Designing a minibinder for a bacterial methyltransferase

A tryptophan on a surface helix is the landmark of this site on a bacterial UbiE/COQ5 family methyltransferase. The binder has 63 residues and three helices. Every structure and conclusion about binding here comes from computation, not measurement.

Target sequence: MLYRRIIFPRLLDLALSGEGMERYRRQLLAHVQGSVLEIGFGTGLNLSCYPEHIRKITGVDPNPGMGSLARRRIASSPIAVDWQVADAQKLPFPSQSFDSVVSTWTLCSIPNVAKALREIRRVLRAGGKLFFLEHGLSEDPQVQRWQNCLNPIQKVIADGCNLNRDMARLIQGAGFRFEQLERFYMPDQPRFIGYTYQGMALPAAEGNFQF

Starting binder: QLTEEEEELYEELAELLEGNPEGAPAGSYLRSVLSYLDLNDPETRRKLRKAARAVIKKARELQ

Computed backbone of the complex, before any changes:
Amino acid sequence: MLYRRIIFPRLLDLALSGEGMERYRRQLLAHVQGSVLEIGFGTGLNLSCYPEHIRKITGVDPNPGMGSLARRRIASSPIAVDWQVADAQKLPFPSQSFDSVVSTWTLCSIPNVAKALREIRRVLRAGGKLFFLEHGLSEDPQVQRWQNCLNPIQKVIADGCNLNRDMARLIQGAGFRFEQLERFYMPDQPRFIGYTYQGMALPAAEGNFQF
Amino acid sequence: QLTEEEEELYEELAELLEGNPEGAPAGSYLRSVLSYLDLNDPETRRKLRKAARAVIKKARELQ
């Protein structure tokens, strides 16, 4: 109980903070528009990285232990944050409520990620986008072997985080198409942790046409 | 507050990982994280022991 609520939020904040990580957050968030939902709000590391025209964010996280660091960042931010404890597998919002959904290092940790992705699609407005920056399965077979090998320990240490999710396949399979997708190794991280999926996706228009 | 058995288990895992050039960063990661885990939570300790044994088995198969 203490680990998940007190210790882990502080370790997560240390592990994911820093100028190197902030640069990737700013690059991703530069394109965010309109009404914003951030899933896995965590300790609020993204708040300083949103563009100036974003004045309000709805944030959710299933871990109430994120609250003390999050409150500090919210209080010092010009962005108004409507924060609540919620599970992304069943979002407490009506359909078509948001223009942008942001997920950073969150989809890797959701037990039923397909269900969460369907909820994200449900709450997105027409033309709305999912912005993501996530750990995932490497394209290098040798790194994949190590990711698969180490995944059981990662899940215990990092509160359910998976190293070995093919994020592109999961997002696309949930009815999204990519506007932008980049895959790369995060600098200065071990390769089994640092393989990263970054991009923007929209709900796919599924047709009955054959080509 | 690890038991002697747990210390031997995690040391075996770390050494196995560190003995493989591709696994060495994982060994260092494990040693760092163990200093911060709440080892007073019986559920977390049980899960970590089970996960460590599974990883040792798999890592030997990667050799």

Each candidate mutates the running best, initially the starting binder, and is compared with it.

Is the L13E/E22D/V55A candidate worth synthesizing if my goal is tighter binding?

Prediction: No, it probably binds far worse. No reliable complex emerges. Originally, binder Leu13 and Val55 share the target's Ile153, while binder Glu22 lies against target Gln142 and Trp146. Adding charge and shortening side chains plausibly strips away nonpolar contact, though no single mutation can be blamed.

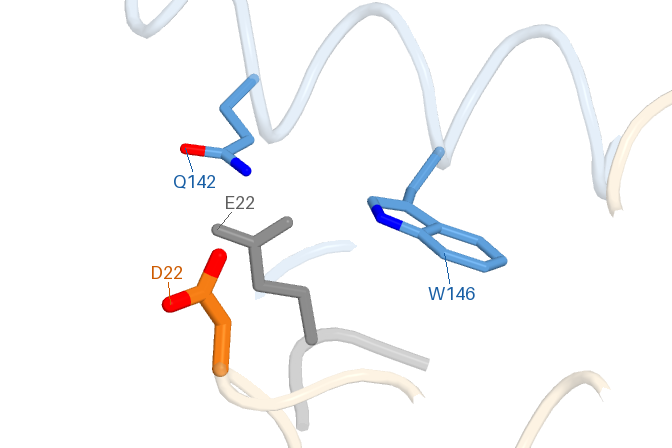
E22D overlaid on the earlier pose near Gln142 and Trp146, with the old side chain gray, the new orange and target residues blue. These views use one predicted model apiece and draw its polar contacts as dashes; the discussion ignores those that don't recur across predictions.

Is binding to the target worse or better with L37W/T44K/A52V?

Prediction: Better. In helix 2, binder Trp37 covers target Val156 and Ile157, whereas leucine met target Tyr3. In helix 3, Lys44 forms a salt bridge with target Asp159, and Val52 rests on target Ile153, which alanine only grazed. Any of these could help, and all carry forward.

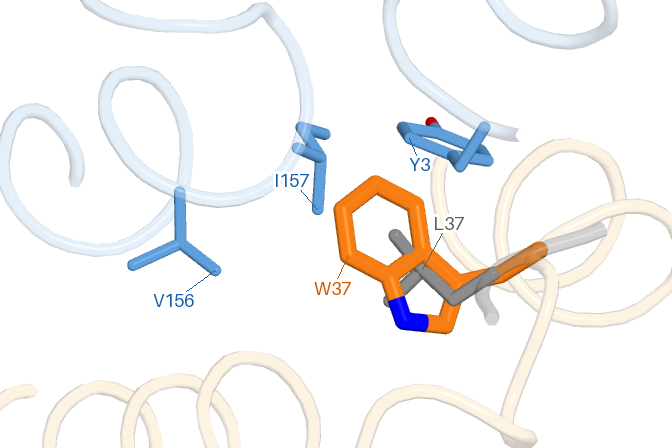
L37W with target Tyr3, Val156 and Ile157.

I'm worried L13N/E22R/A26G might wreck binding. Should I be?

Prediction: Yes, binding is expected to worsen sharply, with no dependable docking. Binder Glu22 had paired with target Arg191, so arginine there could repel. Glycine removes the binder methyl group beside target Phe192 and may loosen helix 2. Binder Leu13 had only brushed the target.

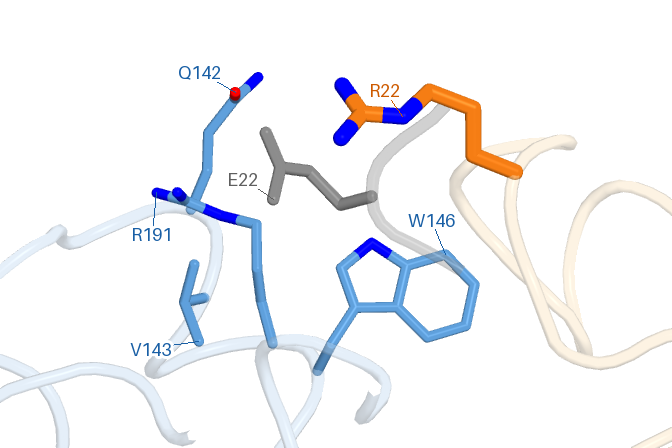
E22R overlaid on the earlier pose near target Gln142, Val143, Trp146 and Arg191.

Would Y29E be worth making for tighter binding?

Prediction: No, it probably binds worse. Binder Tyr29, in helix 2, lies against target Ile193. Glutamate meets target Pro190 instead, and binder Pro25 loses its contact with that proline. This nonpolar loop surface seems to suit an aromatic ring better than a charge.

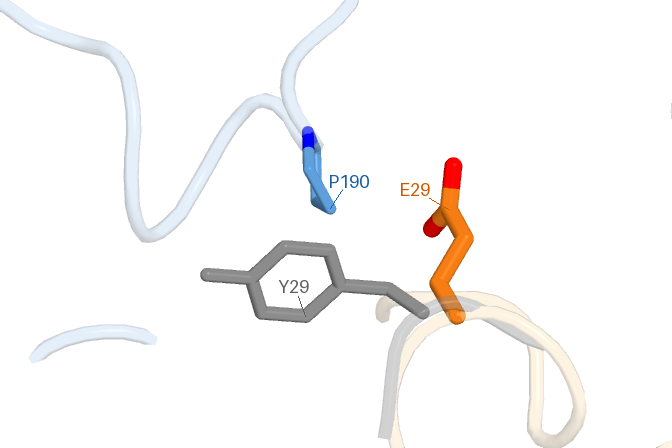
Y29E near target Pro190, with the old binder overlaid on the new pose.

Does K44T/K47Q/V52A make binding worse or better?

Prediction: Neither; it looks about the same, so the running best stays. Binder Thr44 trades the salt bridge with target Asp159 for a hydrogen bond to target Arg4. Gln47 keeps lysine's contact with target Val156, while Ala52 only skims target Ile153. Lys44 and Val52 thus look dispensable here, hinting that binder Trp37 drove the earlier gain.

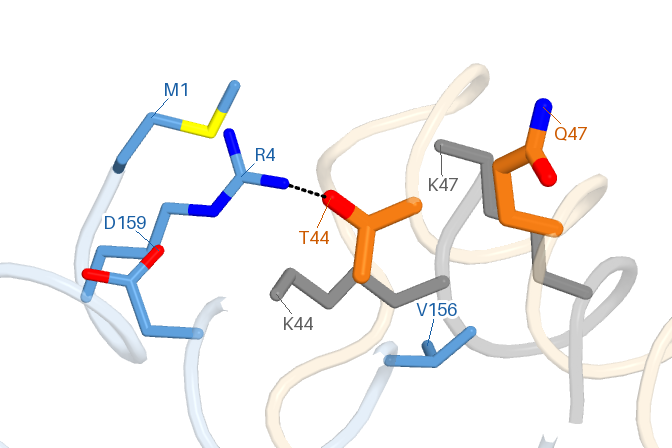
K44T and K47Q with target Met1, Arg4, Val156 and Asp159.

Should I worry that W37V/V52A/K58R will damage binding?

Prediction: Yes, binding is expected to weaken. Binder Val37 cannot hold target Val156 and Ile157 as tryptophan did, and the salt bridge from binder Lys44 disappears. Ala52 recedes from target Ile153, while Arg58 retains the contact with target Cys149. Losing the large ring is a plausible cause, though it is not tested alone.

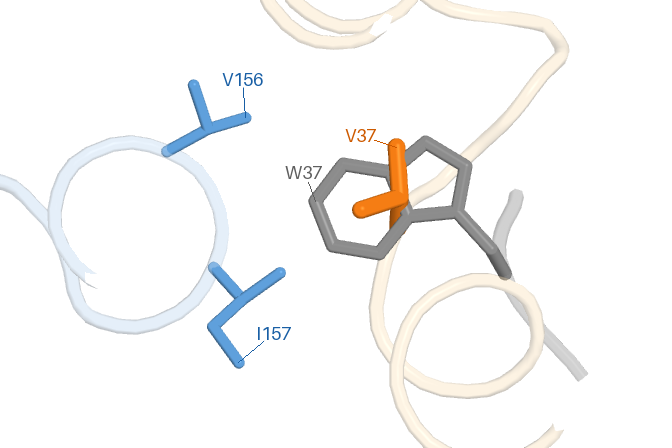
W37V near target Val156 and Ile157, with the old binder overlaid on the new pose.

If I want tighter binding, should I synthesize N20L/Y29E/A51G?

Prediction: No, it probably binds far worse, and its placement is uncertain. Binder Asn20 had touched target Trp146, and Ala51 had sat against target Pro152 and Ile153. Y29E is already unfavorable alone, and glycine may compound that by removing contact and destabilizing helix 3.

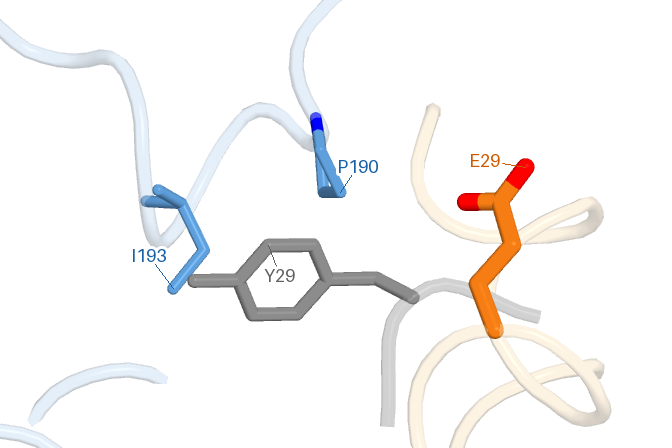
Y29E overlaid on the earlier pose near target Pro190 and Ile193.

Is binding worse or better with L17F/N20F/Y29M?

Prediction: Worse. Binder Phe17 moves from target Trp146 to Leu150, Phe20 touches target Trp146 and Phe192, and Met29 hardly reaches target Ile193. The binder repositions, losing contacts with target Pro190, Val156 and Asp159. Extra bulk at one end may cost the fit at the other.

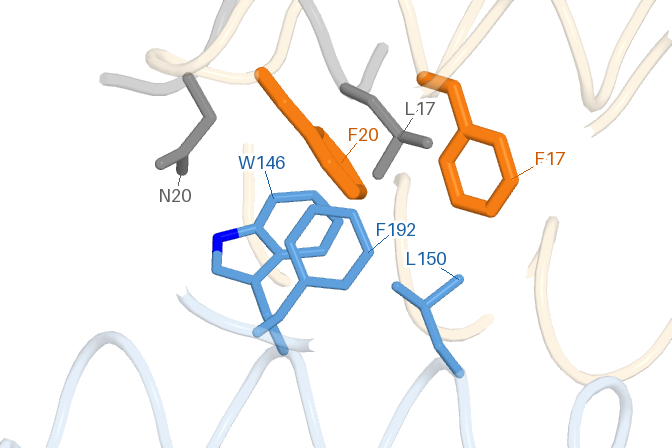
L17F and N20F with target Trp146, Leu150 and Phe192.

I'm concerned L17V/E22L/W37V could ruin binding. Could it?

Prediction: No, it should enhance binding, and this becomes the running best. In the binder's loop, Leu22 gives up glutamate's salt bridge to nestle among target Val143, Trp146 and Phe192, with a backbone hydrogen bond to target Arg191. Binder Val17 still meets target Trp146, while Val37 only brushes target Ile157. The binder resettles, bringing its Tyr29 and Leu30 onto target Phe192. This new nonpolar cluster may make up for losing the binder's tryptophan.

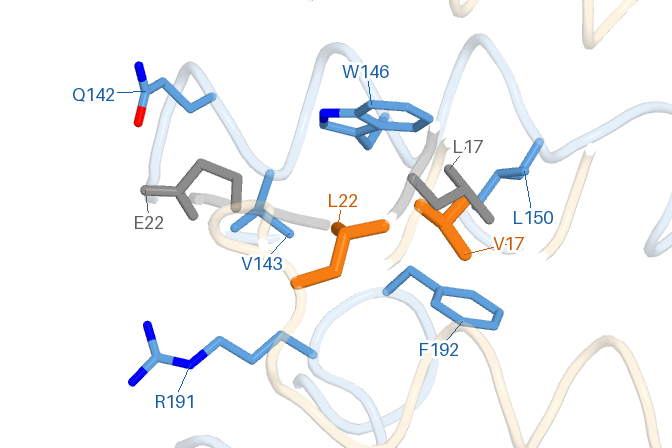
E22L and L17V with target Gln142, Val143, Trp146, Leu150, Arg191 and Phe192.

Is V33I/A51F/A59L worth synthesizing for a tighter binder?

Prediction: No, it probably binds far worse; no credible arrangement is found. Binder Val33 had met target Ile157, Ala51 had faced target Pro152 and Ile153, and Ala59 had touched target Trp146. All three grow, which may crowd surfaces that already sit close.

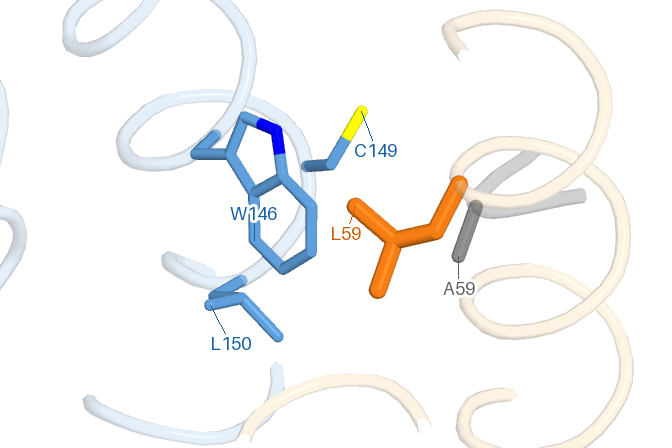
A59L with target Trp146, Cys149 and Leu150.

Does binding get worse or better with L22I/L30R/K44F?

Prediction: Much worse, with no trustworthy complex. Arginine puts a charge where binder Leu30 met target Phe192, and phenylalanine cannot pair with target Asp159 as binder Lys44 did. Isoleucine branches nearer the backbone than leucine and may fit differently beside target Trp146. Their separate effects are unknown.

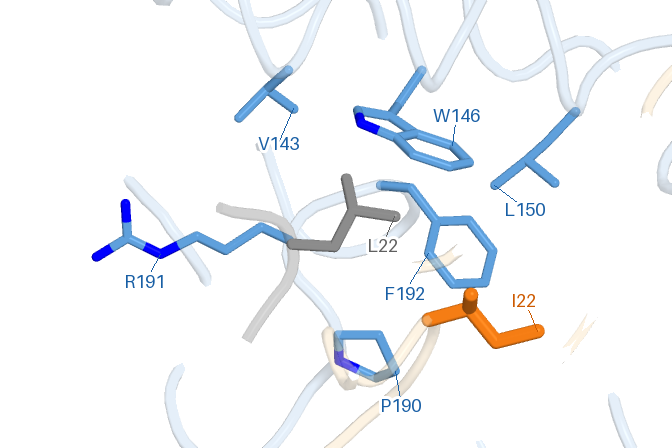
L22I overlaid on the earlier pose near target Val143, Trp146, Arg191 and Phe192.

Need I fear that L22R will spoil binding?

Prediction: Yes, binding is expected to worsen. Binder Arg22 only grazes target Gln142 and Arg191, giving up leucine's backbone hydrogen bond and its contacts with target Val143, Trp146 and Phe192. This lone mutation suggests the nonpolar hollow favors leucine over a long, charged side chain.

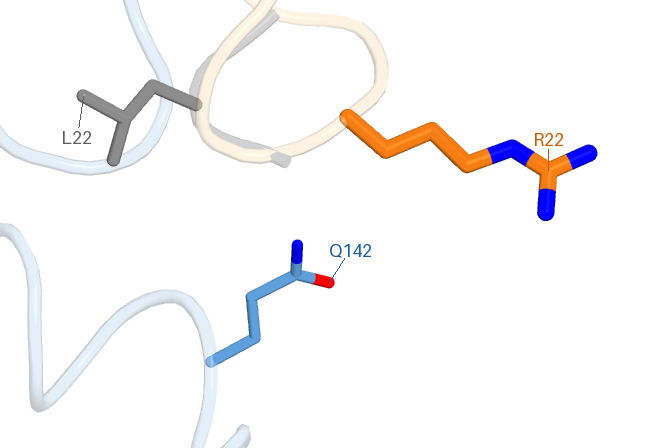
L22R near target Gln142, with the old binder overlaid on the new pose.

Is L22E/L34A/L62S worth making if I want a stronger grip?

Prediction: No, it probably binds far worse. Binder Glu22 regains its salt bridge with target Arg191 but sits near the like charge of target Asp140, and the binder shifts. Ala34 lets go of target Ile157, and Ser62 leaves target Arg145, Trp146 and Cys149. The salt bridge apparently cannot offset losing three leucines.

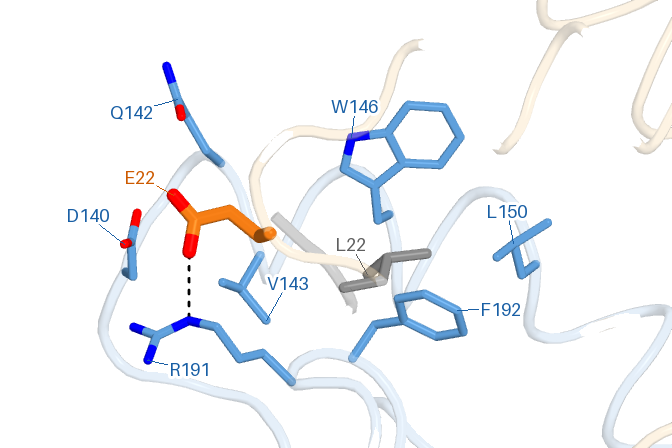
L22E with target Asp140, Val143, Trp146, Arg191 and Phe192.

Is binding to the target worse or better with L48I?

Prediction: Better, and the mutation is kept. In helix 3, binder Ile48 contacts target Ile157 where leucine met Val156. Binder Leu30 gains target Leu150, although binder Leu13 loses target Ile153 and Ala51 loses target Pro152. With size and nonpolar character unchanged, shape is the likely reason.

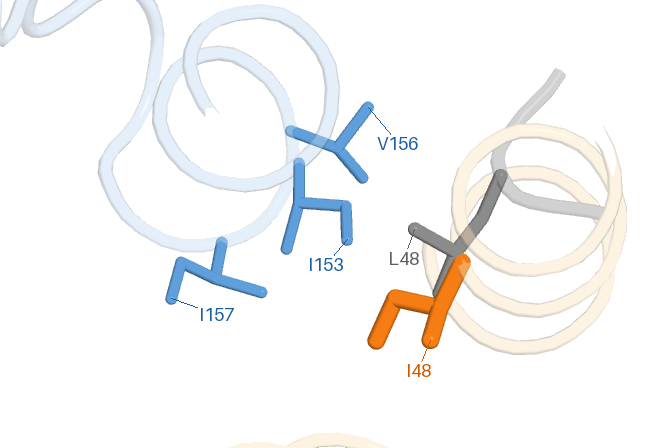
L48I with target Ile153, Val156 and Ile157.

I'm uneasy that N20S/V33M/Y36F might hurt binding. Should I be?

Prediction: No, it seems to leave binding about the same, and the running best stands. Binder Ser20 gains target Trp146 and Met33 keeps target Ile157, but Phe36 loosens tyrosine's hold on target Ile7 and Leu11. Other nonpolar contacts appear while the bonds to target Arg191 and Asp159 vanish, so gains and losses may cancel.

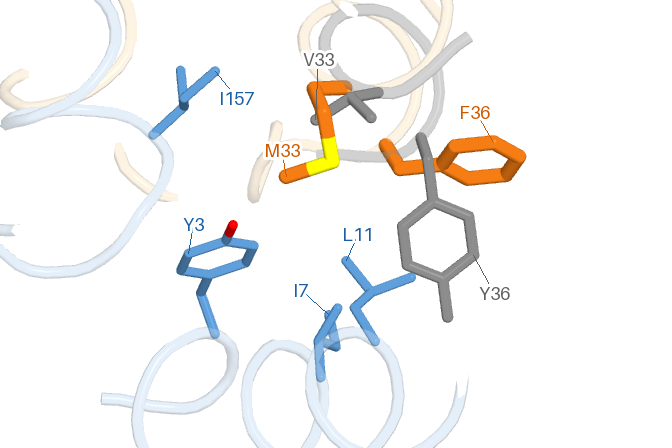
Y36F and V33M with target Tyr3, Ile7, Leu11 and Ile157.

Is E8R/A26V/N40Q worth synthesizing for tighter binding?

Prediction: No, it probably binds far worse. Binder position 8 stays off the interface, Gln40 keeps asparagine's contact with target Ile7, and Val26 adds target Pro190 to alanine's Phe192. Binder Pro21 loses target Trp146, and Leu30 loses target Leu150. Valine may wedge the surfaces apart, but the contacts hardly explain so large a drop.

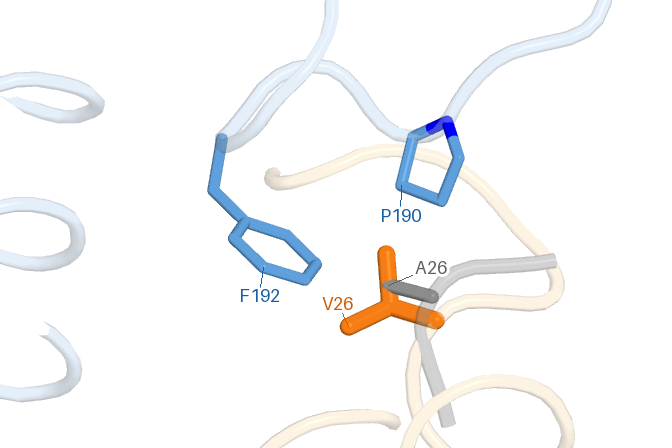
A26V with target Pro190 and Phe192.

The best design overall is the L48I candidate, carrying L17V/E22L/L37V/T44K/L48I/A52V relative to the start. Its modelled interface is confident, and it is predicted to bind far better than the starting binder.

Final binder: QLTEEEEELYEELAELVEGNPLGAPAGSYLRSVLSYVDLNDPEKRRKIRKAVRAVIKKARELQ

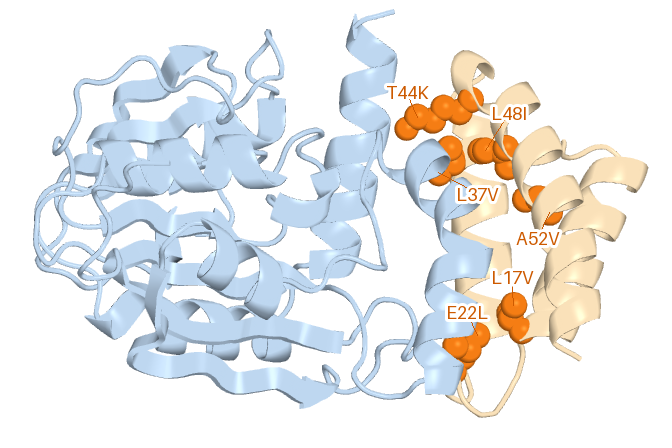
The final complex, with the target pale blue, the binder pale orange and mutated side chains as orange spheres.

What does this target want from a binder?

The predictions favor closely fitted nonpolar side chains. Around target Trp146 and Phe192, they favor leucine at binder position 22 and tyrosine at 29, supported by Val17, Pro21, Leu30 and Leu62. Along target Ile153, Val156 and Ile157, they favor isoleucine at binder position 48, with valines at 33, 37, 52 and 55 completing the surface. Binder Tyr36 covers target Ile7 and Leu11. Binder Lys44 complements target Asp159, though that salt bridge appears optional.

The predictions argue against arginine at binder position 22 and glutamate at 29. More tentatively, since these mutations come only in combination, they discourage replacing the binder's alanines at 26, 51 and 59, putting a charge at 30, or shrinking its leucines at 34 and 62.